# A nanobody against a bacterial ABC transporter ATP-binding protein

Target, the ATP-binding protein of a bacterial ABC transporter: MKAVPPASRKERSAVIQARDLGAGYGPRAVLAKLSFDLPWRRASVVLGPGGSGKSTLLRALVNDRLGDGADFWVRGQLTLPVSAQAVVPQGRPAESRTLGELLGPDARQTLESVWACAPAAAVRLDRLRERPVALLPEGLWRLALLTVAIANKAPLVLLDEPEVGLSGDGVRWLARRLLMLRAERTVVLVTQHLPLARMVADHVLLLDEGMLVDQAPPRHFFDEPELRRHTC

Starting nanobody: QVQLQESGGGLVQAGGSLRLSCAASGSLQSINVMGWYRQAPGKQRELVAAIKSSGSTEYANSVKGRFTISRDNAANTVYLQMNSLKPEDTAVYYCNVRDNLPGGLYINYWGQGTQVTVSS

This is the structural model for those sequences.
Amino acid sequence: MKAVPPASRKERSAVIQARDLGAGYGPRAVLAKLSFDLPWRRASVVLGPGGSGKSTLLRALVNDRLGDGADFWVRGQLTLPVSAQAVVPQGRPAESRTLGELLGPDARQTLESVWACAPAAAVRLDRLRERPVALLPEGLWRLALLTVAIANKAPLVLLDEPEVGLSGDGVRWLARRLLMLRAERTVVLVTQHLPLARMVADHVLLLDEGMLVDQAPPRHFFDEPELRRHTC
Amino acid sequence: QVQLQESGGGLVQAGGSLRLSCAASGSLQSINVMGWYRQAPGKQRELVAAIKSSGSTEYANSVKGRFTISRDNAANTVYLQMNSLKPEDTAVYYCNVRDNLPGGLYINYWGQGTQVTVSS
Repeated sequence: MKAVPPASRKERSAVIQARDLGAGYGPRAVLAKLSFDLPWRRASVVLGPGGSGKSTLLRALVNDRLGDGADFWVRGQLTLPVSAQAVVPQGRPAESRTLGELLGPDARQTLESVWACAPAAAVRLDRLRERPVALLPEGLWRLALLTVAIANKAPLVLLDEPEVGLSGDGVRWLARRLLMLRAERTVVLVTQHLPLARMVADHVLLLDEGMLVDQAPPRHFFDEPELRRHTC
Repeated sequence: QVQLQESGGGLVQAGGSLRLSCAASGSLQSINVMGWYRQAPGKQRELVAAIKSSGSTEYANSVKGRFTISRDNAANTVYLQMNSLKPEDTAVYYCNVRDNLPGGLYINYWGQGTQVTVSS
């Protein structure tokens, strides 16, 4: 895996590149030989049924081999031209700190900046910033986590099913924020939520049983959603 | 927001020793794992050694017994003592820091790398 920017000399289309990428746990191979390119400052969406290897692909992309896996391994070539990646995993946190504590002394300004394209989210989270994150209403703790991830300004943001548990309004706020984010950063989104994928994807990978079945622009997989060009 | 300062690389004869260090500074929430990866020309980046805040360590088989990883939690600094160096250890060595954030969030940070060259 290489962290050197690939195209500083002629273009800013630096890309996550995988060649014959395999990954698994001990003797169990989960990803076969995957080869793909993911574009710079675009949102790439990984689609596939449950058990297709989507979360394992995300884990391989962050090179998460340390300390928490039962024999996790990665093979093949993977080039990541970034110095940092933020990972937004799934699941309600066991987090006793408040959103205000996690964002620091400029929490209101941070919320307003992060959620400029969906001001209702900023107002809602600001009013709750002194509550422990674990005690925020369902859905809102997820937007709070996303706020913290975005505030850390990593050039690559990877999200594992961030829509799970969100209300319809929450998913719309998430989609608007991801549309803004993909213009600023490189985004990789693992999801089974087709409406969200249709709204935000610039590129699609289709996984099935650990194999890359197809990769194409979203037009190949969906009609272009009305909001896809809408920028916050 | 996080800066990694790597040092200690260089040219050394086979059989020699080097000590790498990497200090993490900036707005960190919780450093859980620190480690070293290396990448030789034409090869992919591979894990060399990692150490958790608990002191638990992991090593690549190719360096076990020759390299020792350690950390100073108070200084957020990780060290790699490389003994009995071989030409095969020639690579750019990268510091890696995992900063754990709330809700299972984490950010991996990578250093810019330091060259280690082992001559015959």

The binder's CDR3 runs alongside target residues S83 to V87, pairing backbone to backbone, and reaches a helical surface bearing target L102, L145 and V148. Binder V33, Y37, L47 and A50 gather around target L66. Both chains are numbered sequentially, without an antibody numbering scheme.

Every structure and every effect on binding here is computed by a predictive model, not measured. Each mutant is built on and compared with the reference, the best design up to that point.

## The CDR3 glycines and the paired strand

The first substitution is Y to F at position 106. The tyrosine hydrogen-bonds to target D64, and both packs and pairs backbones with target V87. The mutant is a poorer predicted binder and is dropped. The model cannot place it confidently. Only the hydroxyl is removed, so that group seems to matter, whether through D64 or otherwise.

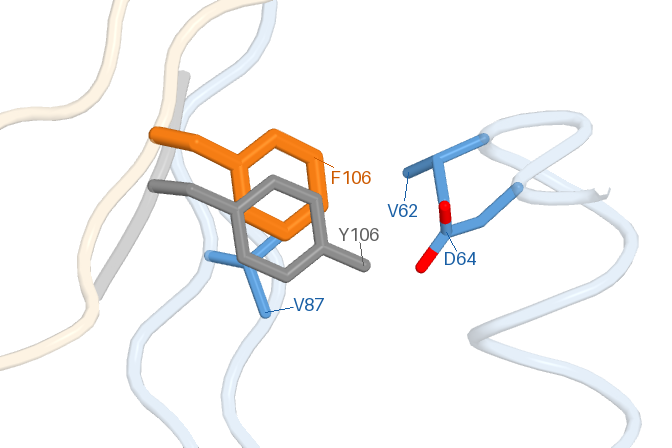
Y to F at position 106 near target V62, D64 and V87, with the old side chain gray, the new one orange and target residues blue. In every panel, a dashed line is a polar contact in that particular model; the description keeps to bonds found in a majority of the models.

Next comes G to L at position 104, where the glycine just grazes target P89. This mutant is expected to be a much weaker binder. No reliable pose emerges. Leucine may be too bulky here, or the loop may need backbone angles that come easily only to glycine.

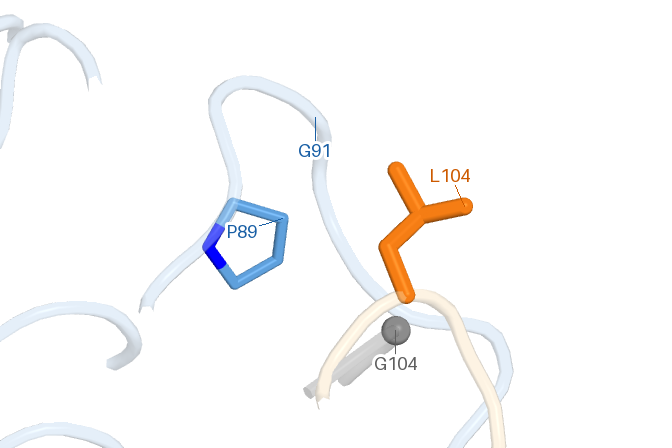
G to L at position 104, with target P89 and G91.

G to V at position 103 is paired with N to H at position 108. The glycine lies lightly against target P89, G91, P93 and L145, and the asparagine pairs backbones with target Q85. The result is a far poorer predicted binder, with an uncertain placement. A branched valine could crowd the loop, but the histidine may be equally responsible.

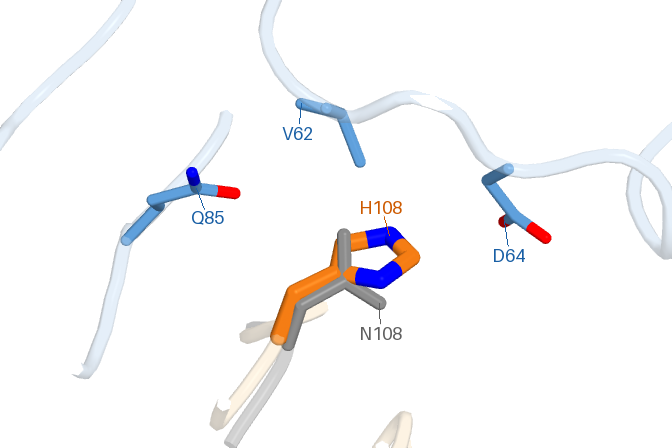
N to H at position 108, with target V62, D64 and Q85.

## The flanks of CDR3

Another mutant combines L to Y at position 101 with N to S at position 108. The leucine only brushes target V148 and N152, while the asparagine makes its backbone bond to target Q85. It is expected to be a stronger binder and becomes the reference. Binder Y101 packs on target V148 and hydrogen-bonds to N152. Binder S108 keeps the backbone pairing and adds a hydrogen bond to target D64. The longer aromatic side chain and the small polar one could each contribute.

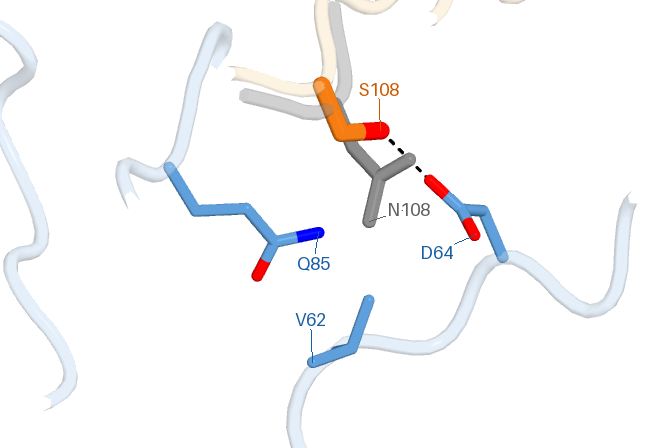
N to S at position 108, with target V62, D64 and Q85.

Three substitutions follow together: Q to L at position 29, R to V at position 98 and S to L at position 108. In the reference, Q29 in CDR1 hydrogen-bonds to target R97, R98 forms salt bridges with target D64 and D68, and S108 bonds to target D64 and the Q85 backbone. This is a better predicted binder, and all three are carried forward. Binder L29 packs on target L102, V98 has no persistent contact, and L108 packs on target V62 while still pairing with Q85. Hydrophobic packing may outweigh the lost polar bonds, though no single substitution can be credited.

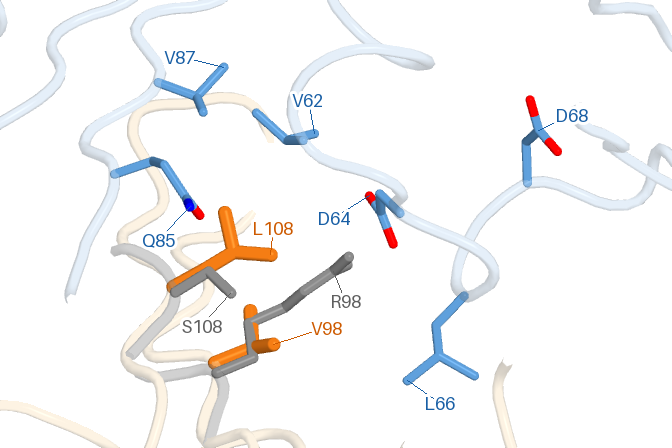
S to L at position 108 and R to V at position 98, with target V62, D64, D68 and Q85.

## The CDR3 tip and the helical surface

Y to D at position 101 comes with Y to H at position 106. Binder Y101 now rests on target R97 and L102, and Y106 packs and pairs with target V87. The mutant is expected to be a far weaker binder. H106 keeps the V87 contacts and bonds to target D64, and binder L105 gains packing on target L145. However, D101 trades aromatic packing for a negative charge near target E95. Repulsion is a plausible cause, although the smaller ring at 106 may also cost something.

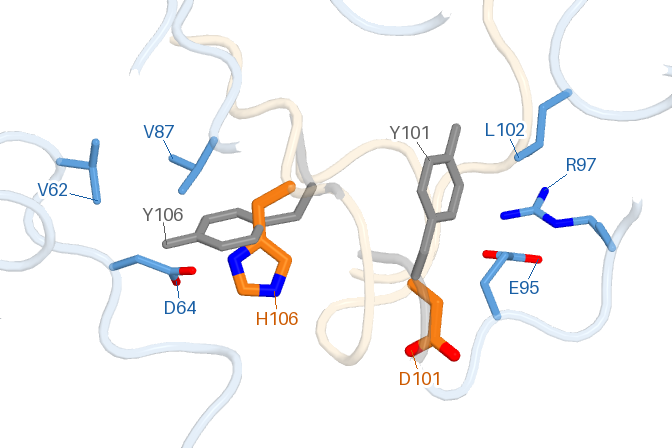
Y to H at position 106 and Y to D at position 101, with target D64, V87, E95, R97 and L102.

G to A at position 104 adds a methyl group where glycine skims target P89 and P93. The alanine mutant is a poorer predicted binder, even though it packs on target P93 and L145. Contacts alone do not explain this. Together with the leucine result, it suggests that the loop depends on glycine's flexibility or lack of bulk.

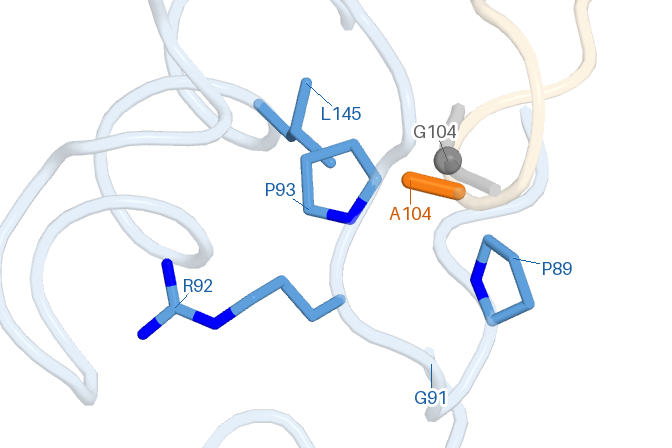
G to A at position 104, with target P89, P93 and L145.

The next mutant carries Y to H at position 101 and L to E at position 105. The tyrosine packs on target R97 and L102, the leucine on target V88 and V148. It is expected to be a much weaker binder, and its pose is unresolved. Burying glutamate against valines is probably costly, but the histidine's share cannot be separated.

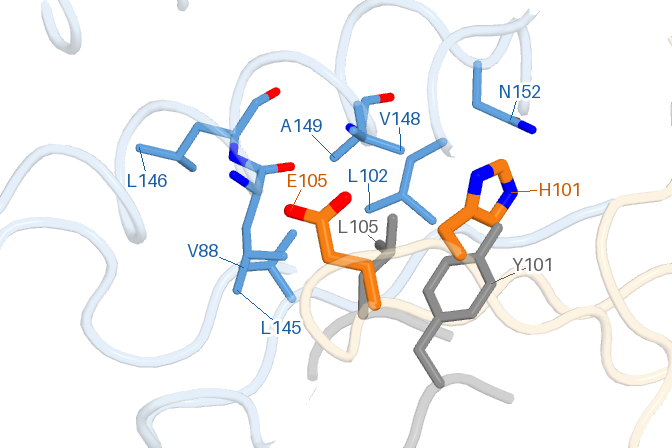
L to E at position 105 and Y to H at position 101, laid onto the reference pose, with target V88, L102, V148 and N152.

L to I at position 105 is tried with Y to S at position 109. The leucine sits against target V88 and V148, and the tyrosine packs on target A84 and hydrogen-bonds to N152. Together they give a far poorer predicted binder that the model cannot dock with confidence. Isoleucine branches closer to the backbone and may fit badly, while serine gives up an aromatic surface. Either could account for the loss.

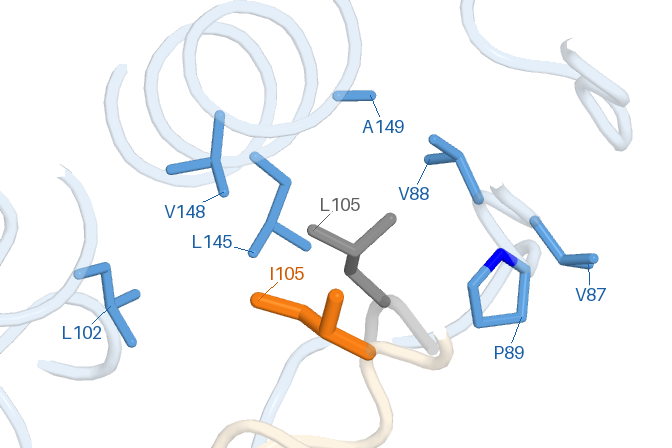
L to I at position 105, laid onto the reference pose, with target V88, L145 and V148.

N to D at position 100 changes a residue with no lasting target contact. The mutant is expected to be a much stronger binder and becomes the reference. D100 itself only grazes target R97, but its neighbors shift. Binder P102 gains packing on target R97 and E101, and the G103 backbone bonds to target E95, while binder L105 loses target V88. The negative charge may draw the loop toward the arginine or stabilize a shape that fits better.

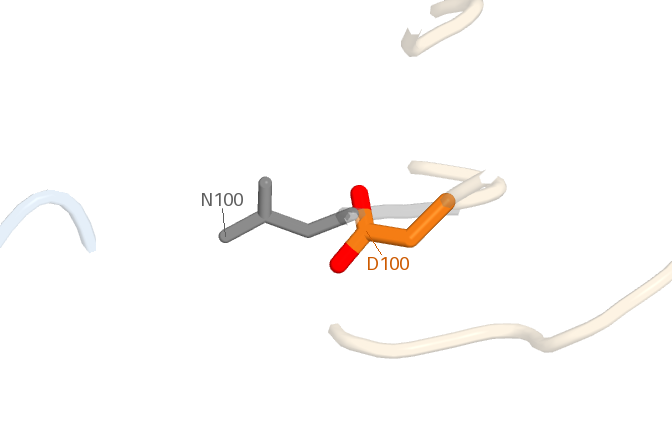
N to D at position 100, with no target residue close enough to be drawn.

L to S at position 105 replaces a side chain that packs on target V148. This is a much poorer predicted binder, with no dependable pose. Serine is small and polar, and probably leaves the hydrophobic patch unfilled. Because the substitution is made alone, it shows directly that the prediction is sensitive to this position.

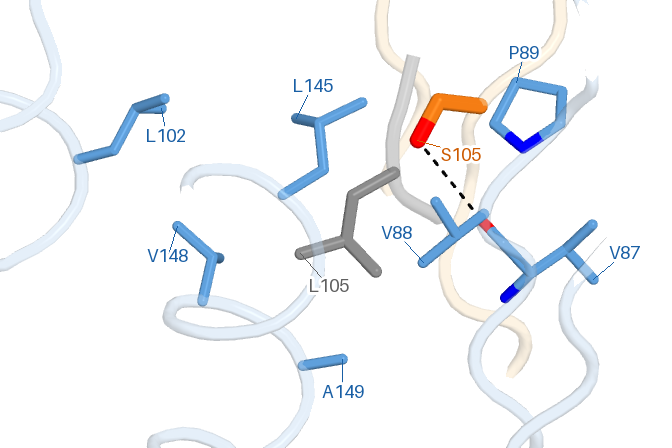
L to S at position 105, with target V88, L145 and V148.

## Along the target strand

Y to F at position 106 returns in the current reference, where the tyrosine packs and pairs with target V87 but has no steady bond to D64. The mutant is expected to be a far weaker binder. F106 keeps the V87 contacts and adds target V62, and binder Y37 bonds to the target R65 backbone, but binder G103 loses its bond to target E95. The D64 bond therefore cannot fully explain the preference for tyrosine. Its hydroxyl may help position the loop.

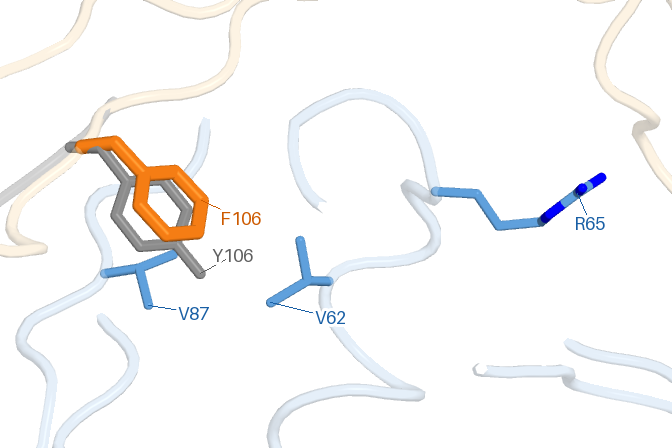
Y to F at position 106, with target V62, R65 and V87.

D to S at position 100 accompanies Y to D at position 106. The original aspartate is in marginal contact with target R97, and the tyrosine lies along target V87. The combination is a much poorer predicted binder and yields no trustworthy complex. It removes a favorable charge at 100 and swaps a packing ring for a carboxylate at 106, so both substitutions may hurt.

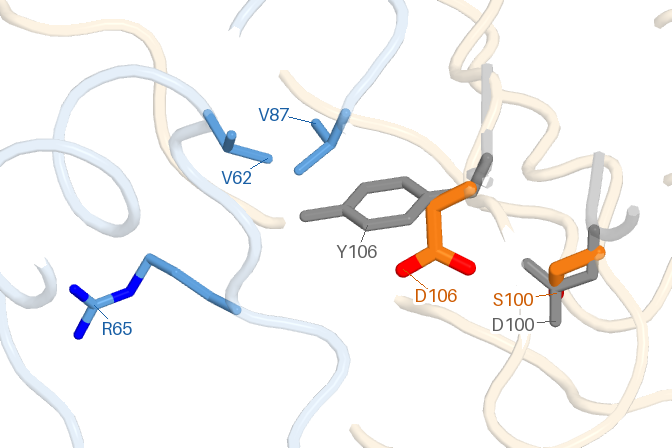
Y to D at position 106 and D to S at position 100, with target V62, R65 and V87.

K to Q at position 52, in CDR2, is combined with L to Q at position 108. The lysine packs on target G67, and the leucine pairs backbones with target Q85. This mutant is expected to be a much weaker binder. Q52 hardly reaches G67, while Q108 keeps the pairing and adds hydrogen bonds to target Q85 and the V62 backbone. Binder L105 regains target V88, but P102 loses target E101 and G103 loses target E95. The added bonds apparently fail to offset a loosened tip, and either substitution could be behind it.

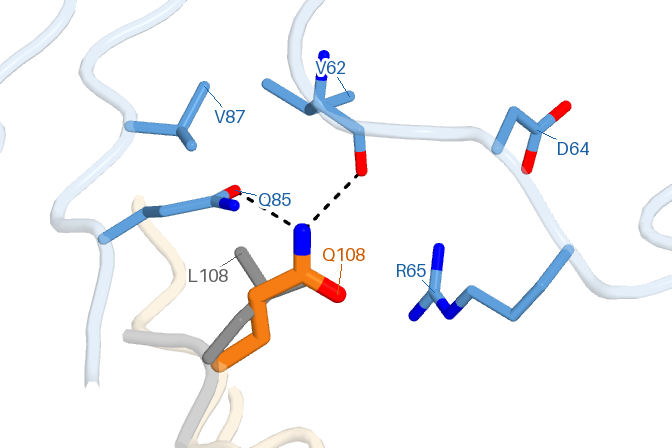
L to Q at position 108, with target V62, D64 and Q85.

Y to A at position 109 removes a ring that packs on target A84. The outcome is a far poorer predicted binder whose placement is uncertain. As with the earlier mutant carrying serine here, a small side chain probably leaves too little surface against the target strand.

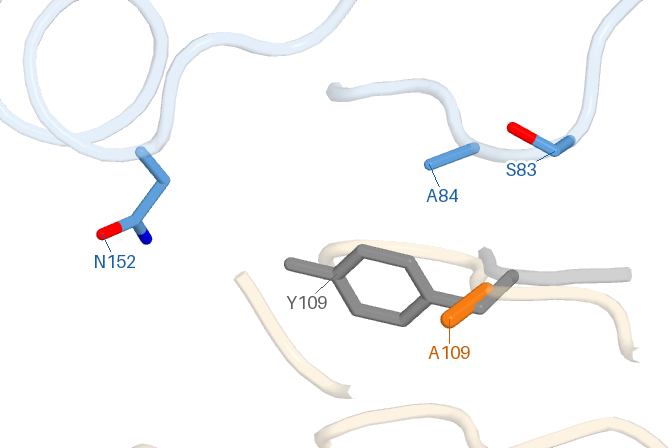
Y to A at position 109, with target S83, A84 and N152.

## The resulting interface

The best design overall is the reference carrying L29, V98, D100, Y101 and L108: QVQLQESGGGLVQAGGSLRLSCAASGSLLSINVMGWYRQAPGKQRELVAAIKSSGSTEYANSVKGRFTISRDNAANTVYLQMNSLKPEDTAVYYCNVVDDYPGGLYILYWGQGTQVTVSS

It is a far better predicted binder than the starting nanobody, and its interface is modelled with confidence.

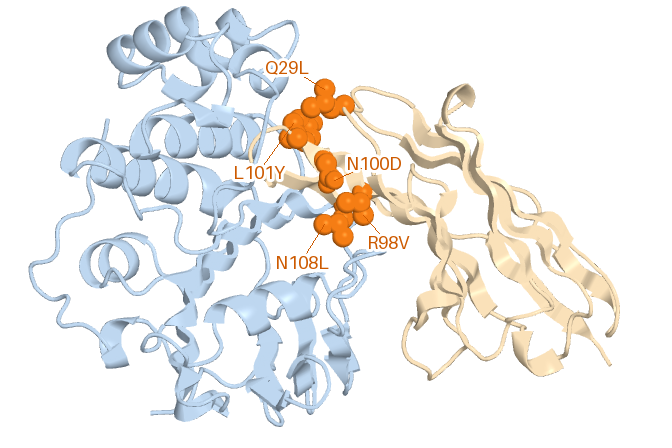
The whole final complex, with the target pale blue, the binder pale orange and side chains that differ from the start as orange spheres.

## What the target wants

The predictions favor a CDR3 whose positions 106 and 108, with framework W110, pair backbones with target V87, Q85 and S83. Along this stretch they prefer tyrosine at 106 and 109, while binder I107 packs on target A86 and N152. Binder V33, L47 and A50 cover target L66.

At the tip, they favor aspartate at 100 near target R97, glycine at 104, and leucine at 105 against target V148. Binder P102 and G103 meet target E95. Tyrosine at 101 and leucine at 108 also appear suitable, though neither is tested alone.

The predictions argue against adding a side chain at 104, removing the hydroxyl at 106, or shrinking 105 or 109. Less certainly, they disfavor acidic residues at 101, 105 and 106. Extra contacts are no guarantee of stronger predicted binding, particularly when the tip loses its hold near target E95.